The binder covers a largely helical surface of a bacterial STAS/SEC14 domain-containing protein, rich in methionine, leucine and aromatic side chains. The starting design is a 71-residue minibinder with two helices joined by a loop.

Target sequence: MMEVIEDLPDGVVGIASKGRITKADYDKIVIPTIEGALKTHDKISVLFHLEDIEGMELSAMWEDTAFGLKHWSDFKRLALVSDVEWVSGMTAFFGWMIPAEVKTFKEKDVAAAREWVCTGH

Starting binder: SLEDLLEERRKELLDAVVGINEYIIEVYLENFEDDELSPEEVEEEGDEFLEEAEEIIDDIIEEEEEEALAQ

The predicted pose of the binder on its target:
Amino acid sequence: MMEVIEDLPDGVVGIASKGRITKADYDKIVIPTIEGALKTHDKISVLFHLEDIEGMELSAMWEDTAFGLKHWSDFKRLALVSDVEWVSGMTAFFGWMIPAEVKTFKEKDVAAAREWVCTGH
Amino acid sequence: SLEDLLEERRKELLDAVVGINEYIIEVYLENFEDDELSPEEVEEEGDEFLEEAEEIIDDIIEEEEEEALAQ
């Protein structure tokens, strides 16, 4: 289940997720939210807060990668908040592949992640 | 040369996508939360993803070439 995080500066998008992450979540929430923000901004920063993740559909993992590549130069900062090791591992590949600054944070550090991703906005 | 730099960058992006795909498959098999897919089906879907990703990478490289030539 995914929801948009409110009360972020203009040019910063936040998405919160719990439980199992599906391709439908990406199609209905992630993609429209990010592409919508890119209509009015050349680059955006994104905060992903992934709470209590129970798993992720394989198709969602692949779509996340393809979508990130499609927008490879459209991101300024990507903050990922999760205690789940395999989530951090996926994001690390993006950190050395695309020009955006990518950081992962533990759940206890969500306030630091929010501050960091909003810096320069 | 510009052509050499773009080819090296294309190779770097392709290597990264292959690595991400291998990691995704490893994560899925270790967690195996959806046991409707056989290992063979996972491999086939991974190959489809790699084909899509290669097309996206080719578009990125073409875009970088167009930008470089326009300067």

All structures and binding effects described here are computed, and none is measured. Mutations always belong to the binder, and target residues are marked as such.

Problem 1. What do Glu45Tyr and Ile57Leu, both in helix 2, do to the starting design?

Solution. The pair is predicted to be very harmful. Originally, Glu45 rests against target Trp62, while Ile57 grazes target Leu69. The variant cannot be placed reliably, so its contacts offer no explanation.

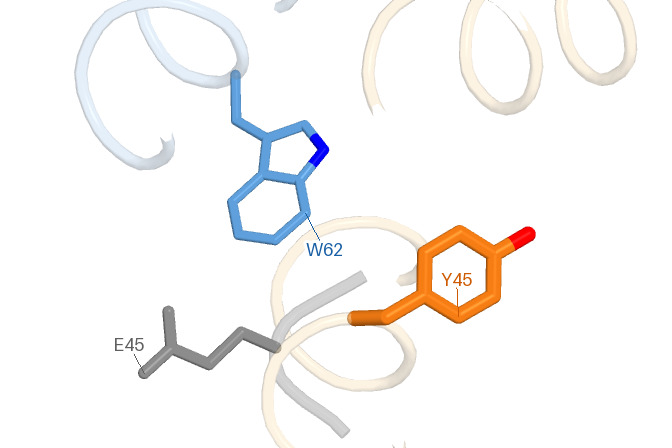
Glu45Tyr is overlaid on the earlier pose near target Trp62, with the old side chain gray, the new one orange and the target blue. Throughout, dashed lines are the polar contacts of just the one model drawn; some don't hold up in repeat predictions, and the text doesn't count them.

Problem 2. How does the design respond to Leu13Phe in helix 1 and Ile56Phe in helix 2?

Solution. The prediction is strongly harmful. Leu13 normally meets target Met97, and Ile56 meets target Ala66 and Leu69. No dependable complex emerges with the phenylalanines, perhaps because one or both rings lack room.

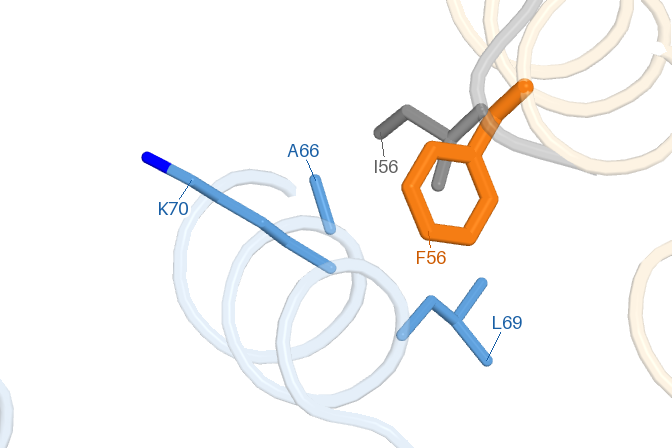
Ile56Phe is shown with target Ala66, Leu69 and Lys70.

Problem 3. What follows from Ile24Tyr in helix 1 together with Glu45Gln?

Solution. These are predicted to be helpful, and both carry forward. Tyr24 keeps isoleucine's contacts with target Met61, Trp62 and Met90 and adds a hydrogen bond to target Thr65, which binder Ile20 stops touching. Gln45 stays against target Trp62. Tyrosine plausibly suits a greasy patch containing a hydroxyl, though neither mutation is tested alone.

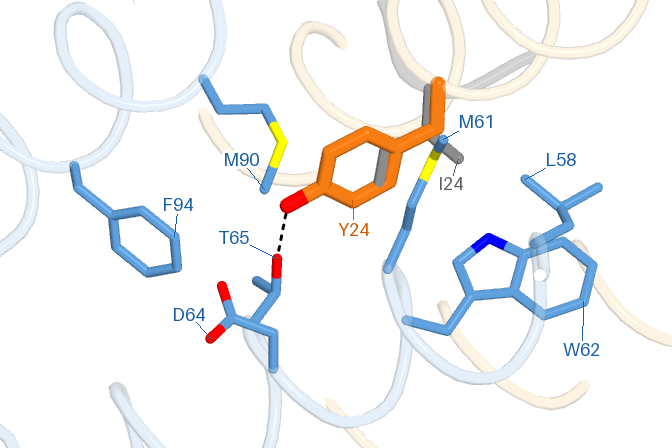
Ile24Tyr appears among target Met61, Trp62, Thr65 and Met90.

Problem 4. How do Leu13Asp, Tyr23Phe and Tyr24Arg affect the best design so far?

Solution. This helix 1 trio is predicted to be very harmful. Asp13 loses target Met97. Phe23 keeps target Phe93 but loses target Gly89 and Trp86, including a hydrogen bond to the latter's backbone. Arg24 still bonds to target Thr65 and gains a salt bridge to target Asp64, but leaves target Trp62. The new charge pair apparently cannot offset the losses.

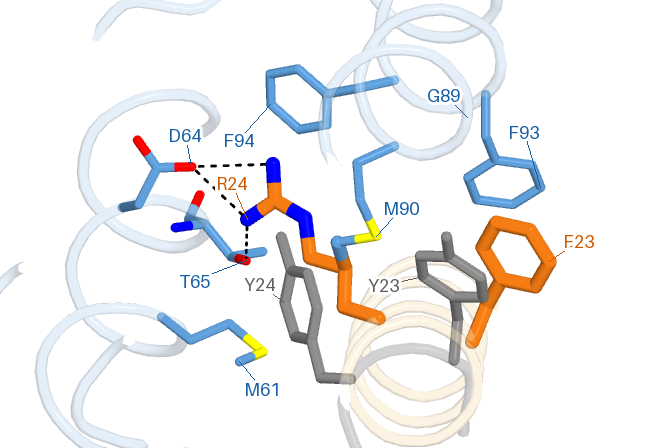
Tyr24Arg and Tyr23Phe are drawn with target Met61, Asp64, Thr65 and Phe93.

Problem 5. What about Ala16Val in helix 1 with Phe32Met in the loop?

Solution. The pair is predicted to be harmless but brings no gain, and is not kept. Val16 reaches target Trp96 as well as Met97, while Met32 gives up phenylalanine's contacts with target Gly55, Met61 and Trp86. Gains and losses may cancel.

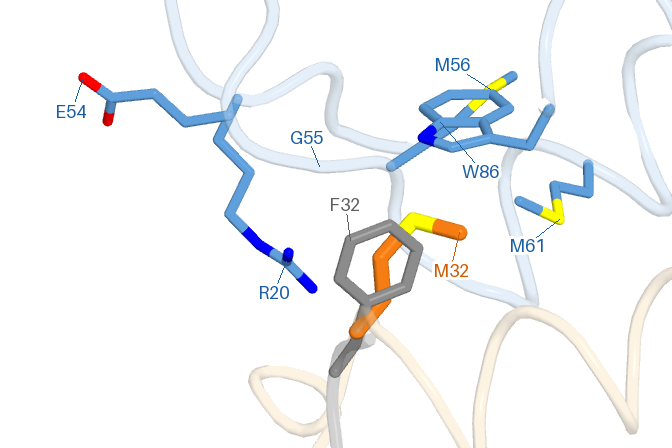
Phe32Met is shown with target Gly55, Met61 and Trp86.

Problem 6. What happens with Gly46Ile and Ile60Trp in helix 2?

Solution. A severely harmful effect is predicted. Beforehand, Gly46 skims target Trp62, and Ile60 lies against target Leu69 and Trp72. Both mutations add bulk, so crowding is possible, but there is no trustworthy structure to confirm it.

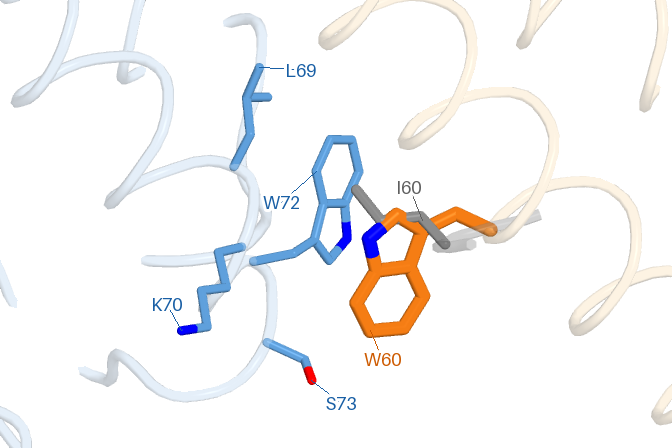
Ile60Trp appears with target Leu69, Lys70 and Trp72.

Problem 7. How do Gly19Ile and Asn21Phe in helix 1 fare alongside Glu63Met in helix 2?

Solution. They are predicted to be very harmful, leaving the binder's placement uncertain. Gly19 and Glu63 only brush target Phe93 and Trp72, respectively. Asn21 makes a hydrogen bond to target Trp62 that a phenylalanine side chain cannot, which may contribute.

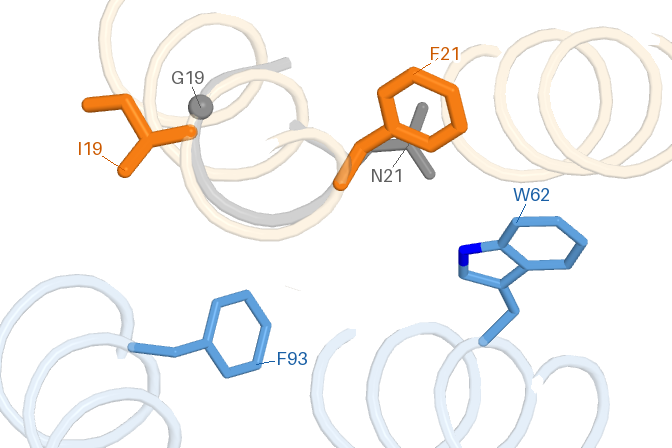
Asn21Phe and Gly19Ile are drawn with target Trp62 and Phe93.

Problem 8. What if Phe32Met is paired with Ile20Ala in helix 1?

Solution. This combination is predicted to be helpful and becomes the best design so far. Ala20 retains the contact with target Phe93, Met32 again has no steady partner, and binder Val27 gains target Met61. A smaller residue 20 may let the helix settle better, although that mutation is not isolated.

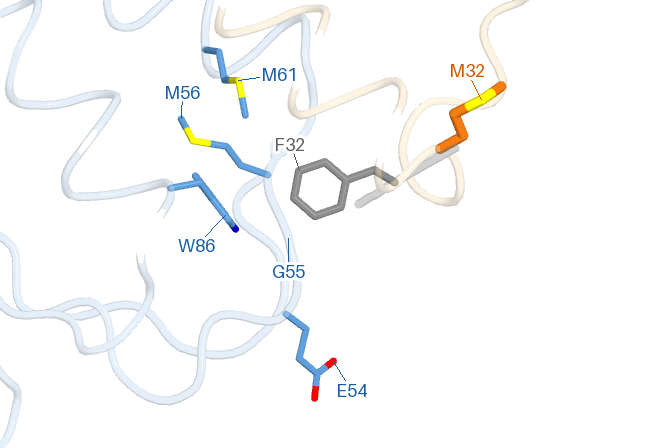
Phe32Met is shown near target Gly55, Met56, Met61 and Trp86.

Problem 9. What do Val17Lys and Tyr23Phe do in helix 1?

Solution. Together they are predicted to be highly harmful, and no reliable complex results. Val17 had touched target Met97, while Tyr23 had bonded to the backbone of target Trp86 and covered target Gly89, Met90 and Phe93. A charge beside methionine or the missing hydroxyl could be responsible.

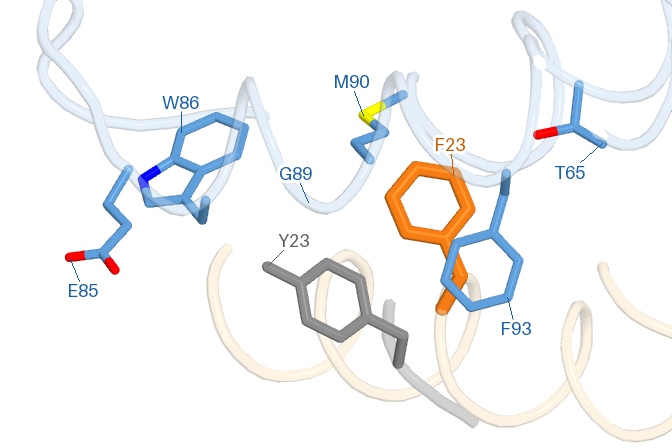
Tyr23Phe is overlaid on the earlier pose with target Trp86, Gly89, Met90 and Phe93.

Problem 10. How does the design take Tyr24Phe with Ile60Glu?

Solution. The predicted effect is harmful. Phe24 keeps its packing and adds target Trp62, but cannot hydrogen bond to target Thr65. Glu60 holds target Trp72 yet loses target Leu69, a poor partner for a carboxylate. Either loss could matter.

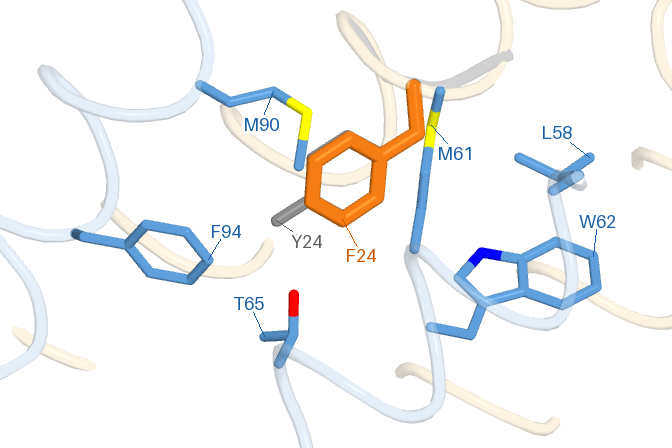
Tyr24Phe appears among target Met61, Trp62, Thr65 and Met90.

Problem 11. What comes of Ala16Val with Glu64Leu, near the end of helix 2?

Solution. The pair is predicted to be helpful, and both are kept. The partners stay the same: target Trp96 and Met97 for Val16, and target Trp72 for Leu64. Leucine may suit that ring better than glutamate does. Elsewhere, binder Glu33 gains a salt bridge to target Arg20.

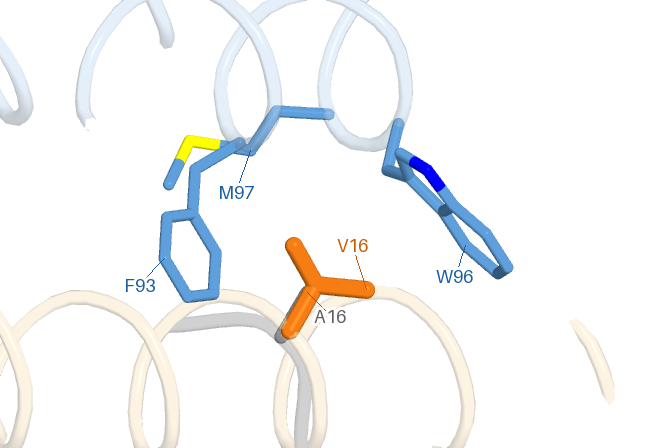
Ala16Val is drawn with target Phe93, Trp96 and Met97.

Problem 12. What results from Val16Ala plus Phe49Val and Glu52Gln in helix 2?

Solution. This trial is predicted to be very harmful. Ala16 keeps valine's partners, and residue 52 still only grazes target Ala66. Phe49 spans target Trp62 and Thr65, whereas Val49 reaches only the former, suggesting that the ring matters. The salt bridge from binder Glu33 also disappears.

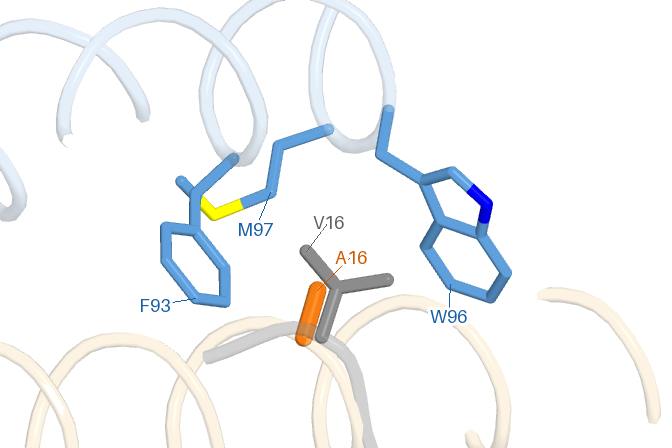
Val16Ala is shown with target Phe93, Trp96 and Met97.

Problem 13. How do Glu12Asn and Tyr28Trp in helix 1 combine with Val42Ala in helix 2?

Solution. The three are predicted to be helpful and join the best design so far. Residue 12 has no steady target contact in either form. Trp28 takes tyrosine's place against target Leu58, while Ala42 largely withdraws from that leucine. The smaller side chain may make room for the larger ring.

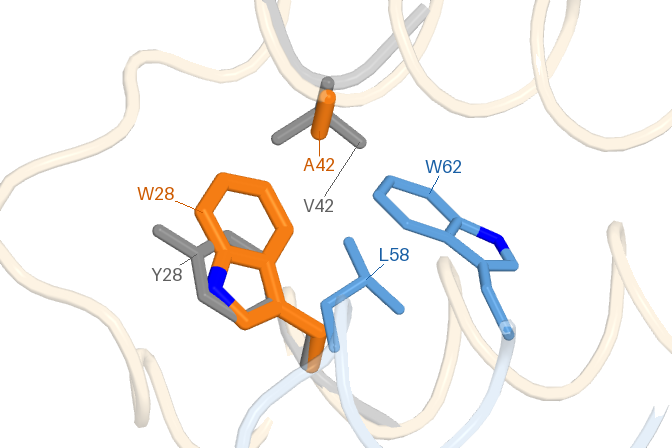
Val42Ala and Tyr28Trp appear with target Leu58 and Trp62.

Problem 14. What is the effect of Arg9Leu, Ala20Trp and Gln45Trp?

Solution. It is predicted to be severely harmful, with no credible placement of the binder. Previously, Arg9 in helix 1 brushes target Trp72 and Met97, Ala20 meets target Phe93, and Gln45 meets target Trp62. Tryptophan may overfill the space at position 20, though the other mutations cloud this reading.

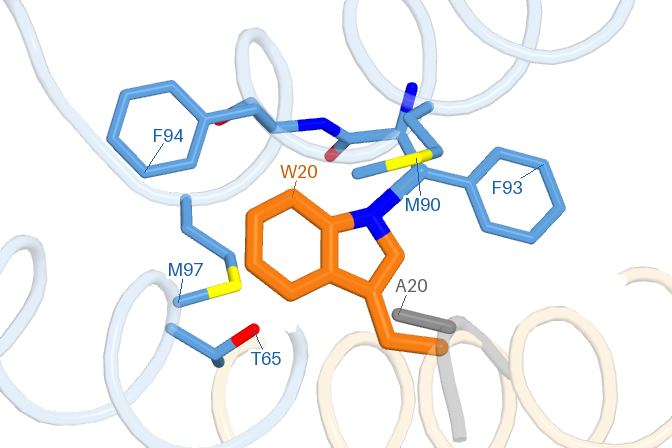
Ala20Trp is drawn among target Thr65, Met90, Phe93 and Met97.

Problem 15. What about Ala20Glu with Asp34Glu in the loop?

Solution. The prediction is very harmful. Glu20 trades target Phe93 for target Met90 and a hydrogen bond to target Thr65. Glu34 still touches target Arg20 but loses aspartate's salt bridge. Burying a charge at position 20 may cost more than a hydrogen bond repays.

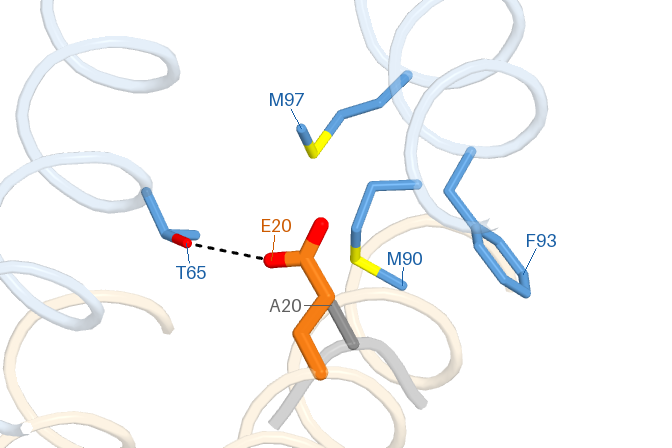
Ala20Glu is shown with target Thr65, Met90 and Phe93.

Problem 16. How do Gln45Arg and Phe49Met fare?

Solution. They are predicted to be harmful. Both positions remain against target Trp62, but Met49 loses target Thr65. A flexible chain may cover this patch less well than a flat ring, although arginine's charge could also contribute.

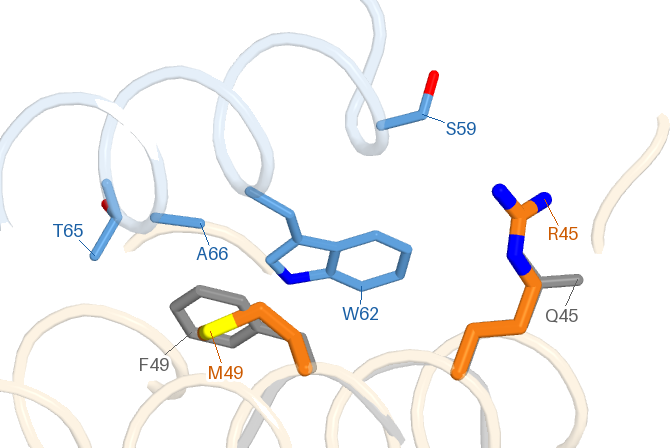
Phe49Met and Gln45Arg appear with target Trp62, Thr65 and Ala66.

Problem 17. What happens when Tyr24Ile and Gln45Glu restore two starting residues?

Solution. The reversal is predicted to be harmful. Ile24 touches target Met61, Trp62 and Met90 but forfeits the hydrogen bond to target Thr65, while Glu45 stays on target Trp62. This agrees with trial 3, again without separating the two positions.

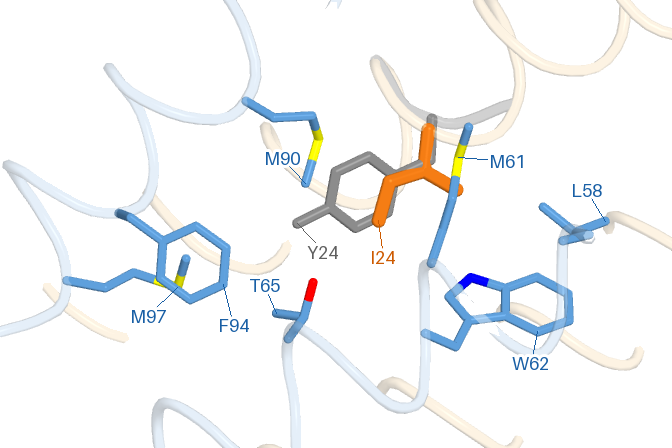
Tyr24Ile is drawn among target Met61, Trp62, Thr65 and Met90.

Problem 18. What follows from Val27Trp in helix 1 with Phe49Val?

Solution. A strongly harmful effect is predicted. Val27 had rested on target Trp86, and Phe49 on target Trp62 and Thr65. Without a dependable model of the variant, crowding at position 27 and lost coverage at 49 remain guesses.

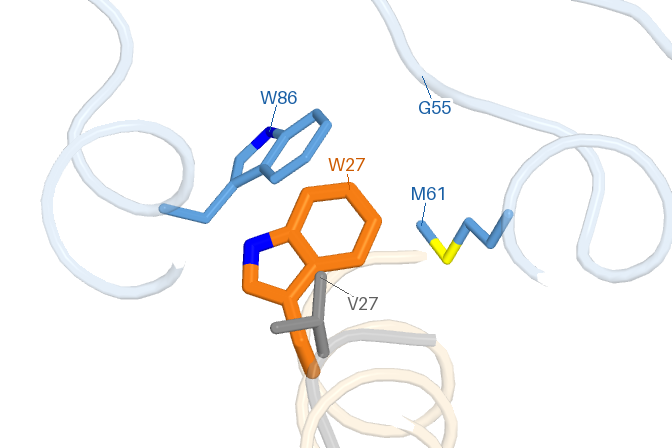
Val27Trp is shown with target Gly55, Met61 and Trp86.

The overall best design comes from trial 13 and is predicted to be far better than the start. It carries Glu12Asn, Ala16Val, Ile20Ala, Ile24Tyr, Tyr28Trp, Phe32Met, Val42Ala, Glu45Gln and Glu64Leu.

Final binder: SLEDLLEERRKNLLDVVVGANEYYIEVWLENMEDDELSPEEAEEQGDEFLEEAEEIIDDIIEELEEEALAQ

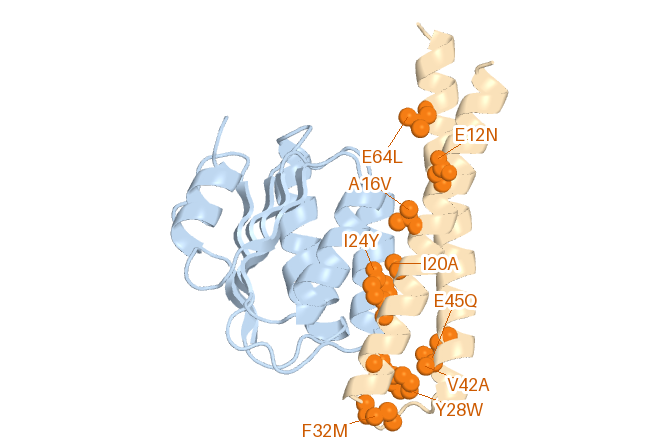
The final complex shows the target in pale blue and the binder in pale orange, with mutated side chains as orange spheres.

The predictions favor a mostly nonpolar binding face with a few well-placed polar groups, though each preference is inferred from mutations made in combination. On helix 1, they favor aliphatic residues at 13, 16 and 17 against target Met97, a small alanine at 20 against target Phe93, and tryptophan at 28 on target Leu58, accompanied by alanine at 42 in helix 2. Binder Asn21, Tyr23 and Tyr24 supply hydrogen bonds to the target's Trp62, Trp86 backbone and Thr65, respectively, and Asp34 in the loop pairs with target Arg20.

On helix 2, the predictions favor glutamine at 45 and phenylalanine at 49 beside target Trp62, with aliphatic residues at 56, 60 and 64 along target Leu69 and Trp72. They disfavor charges at 13, 17, 20, 24 and 60, removal of the tyrosine hydroxyls or the ring at 49, and large rings at 13, 20, 21, 27, 45, 56 and 60.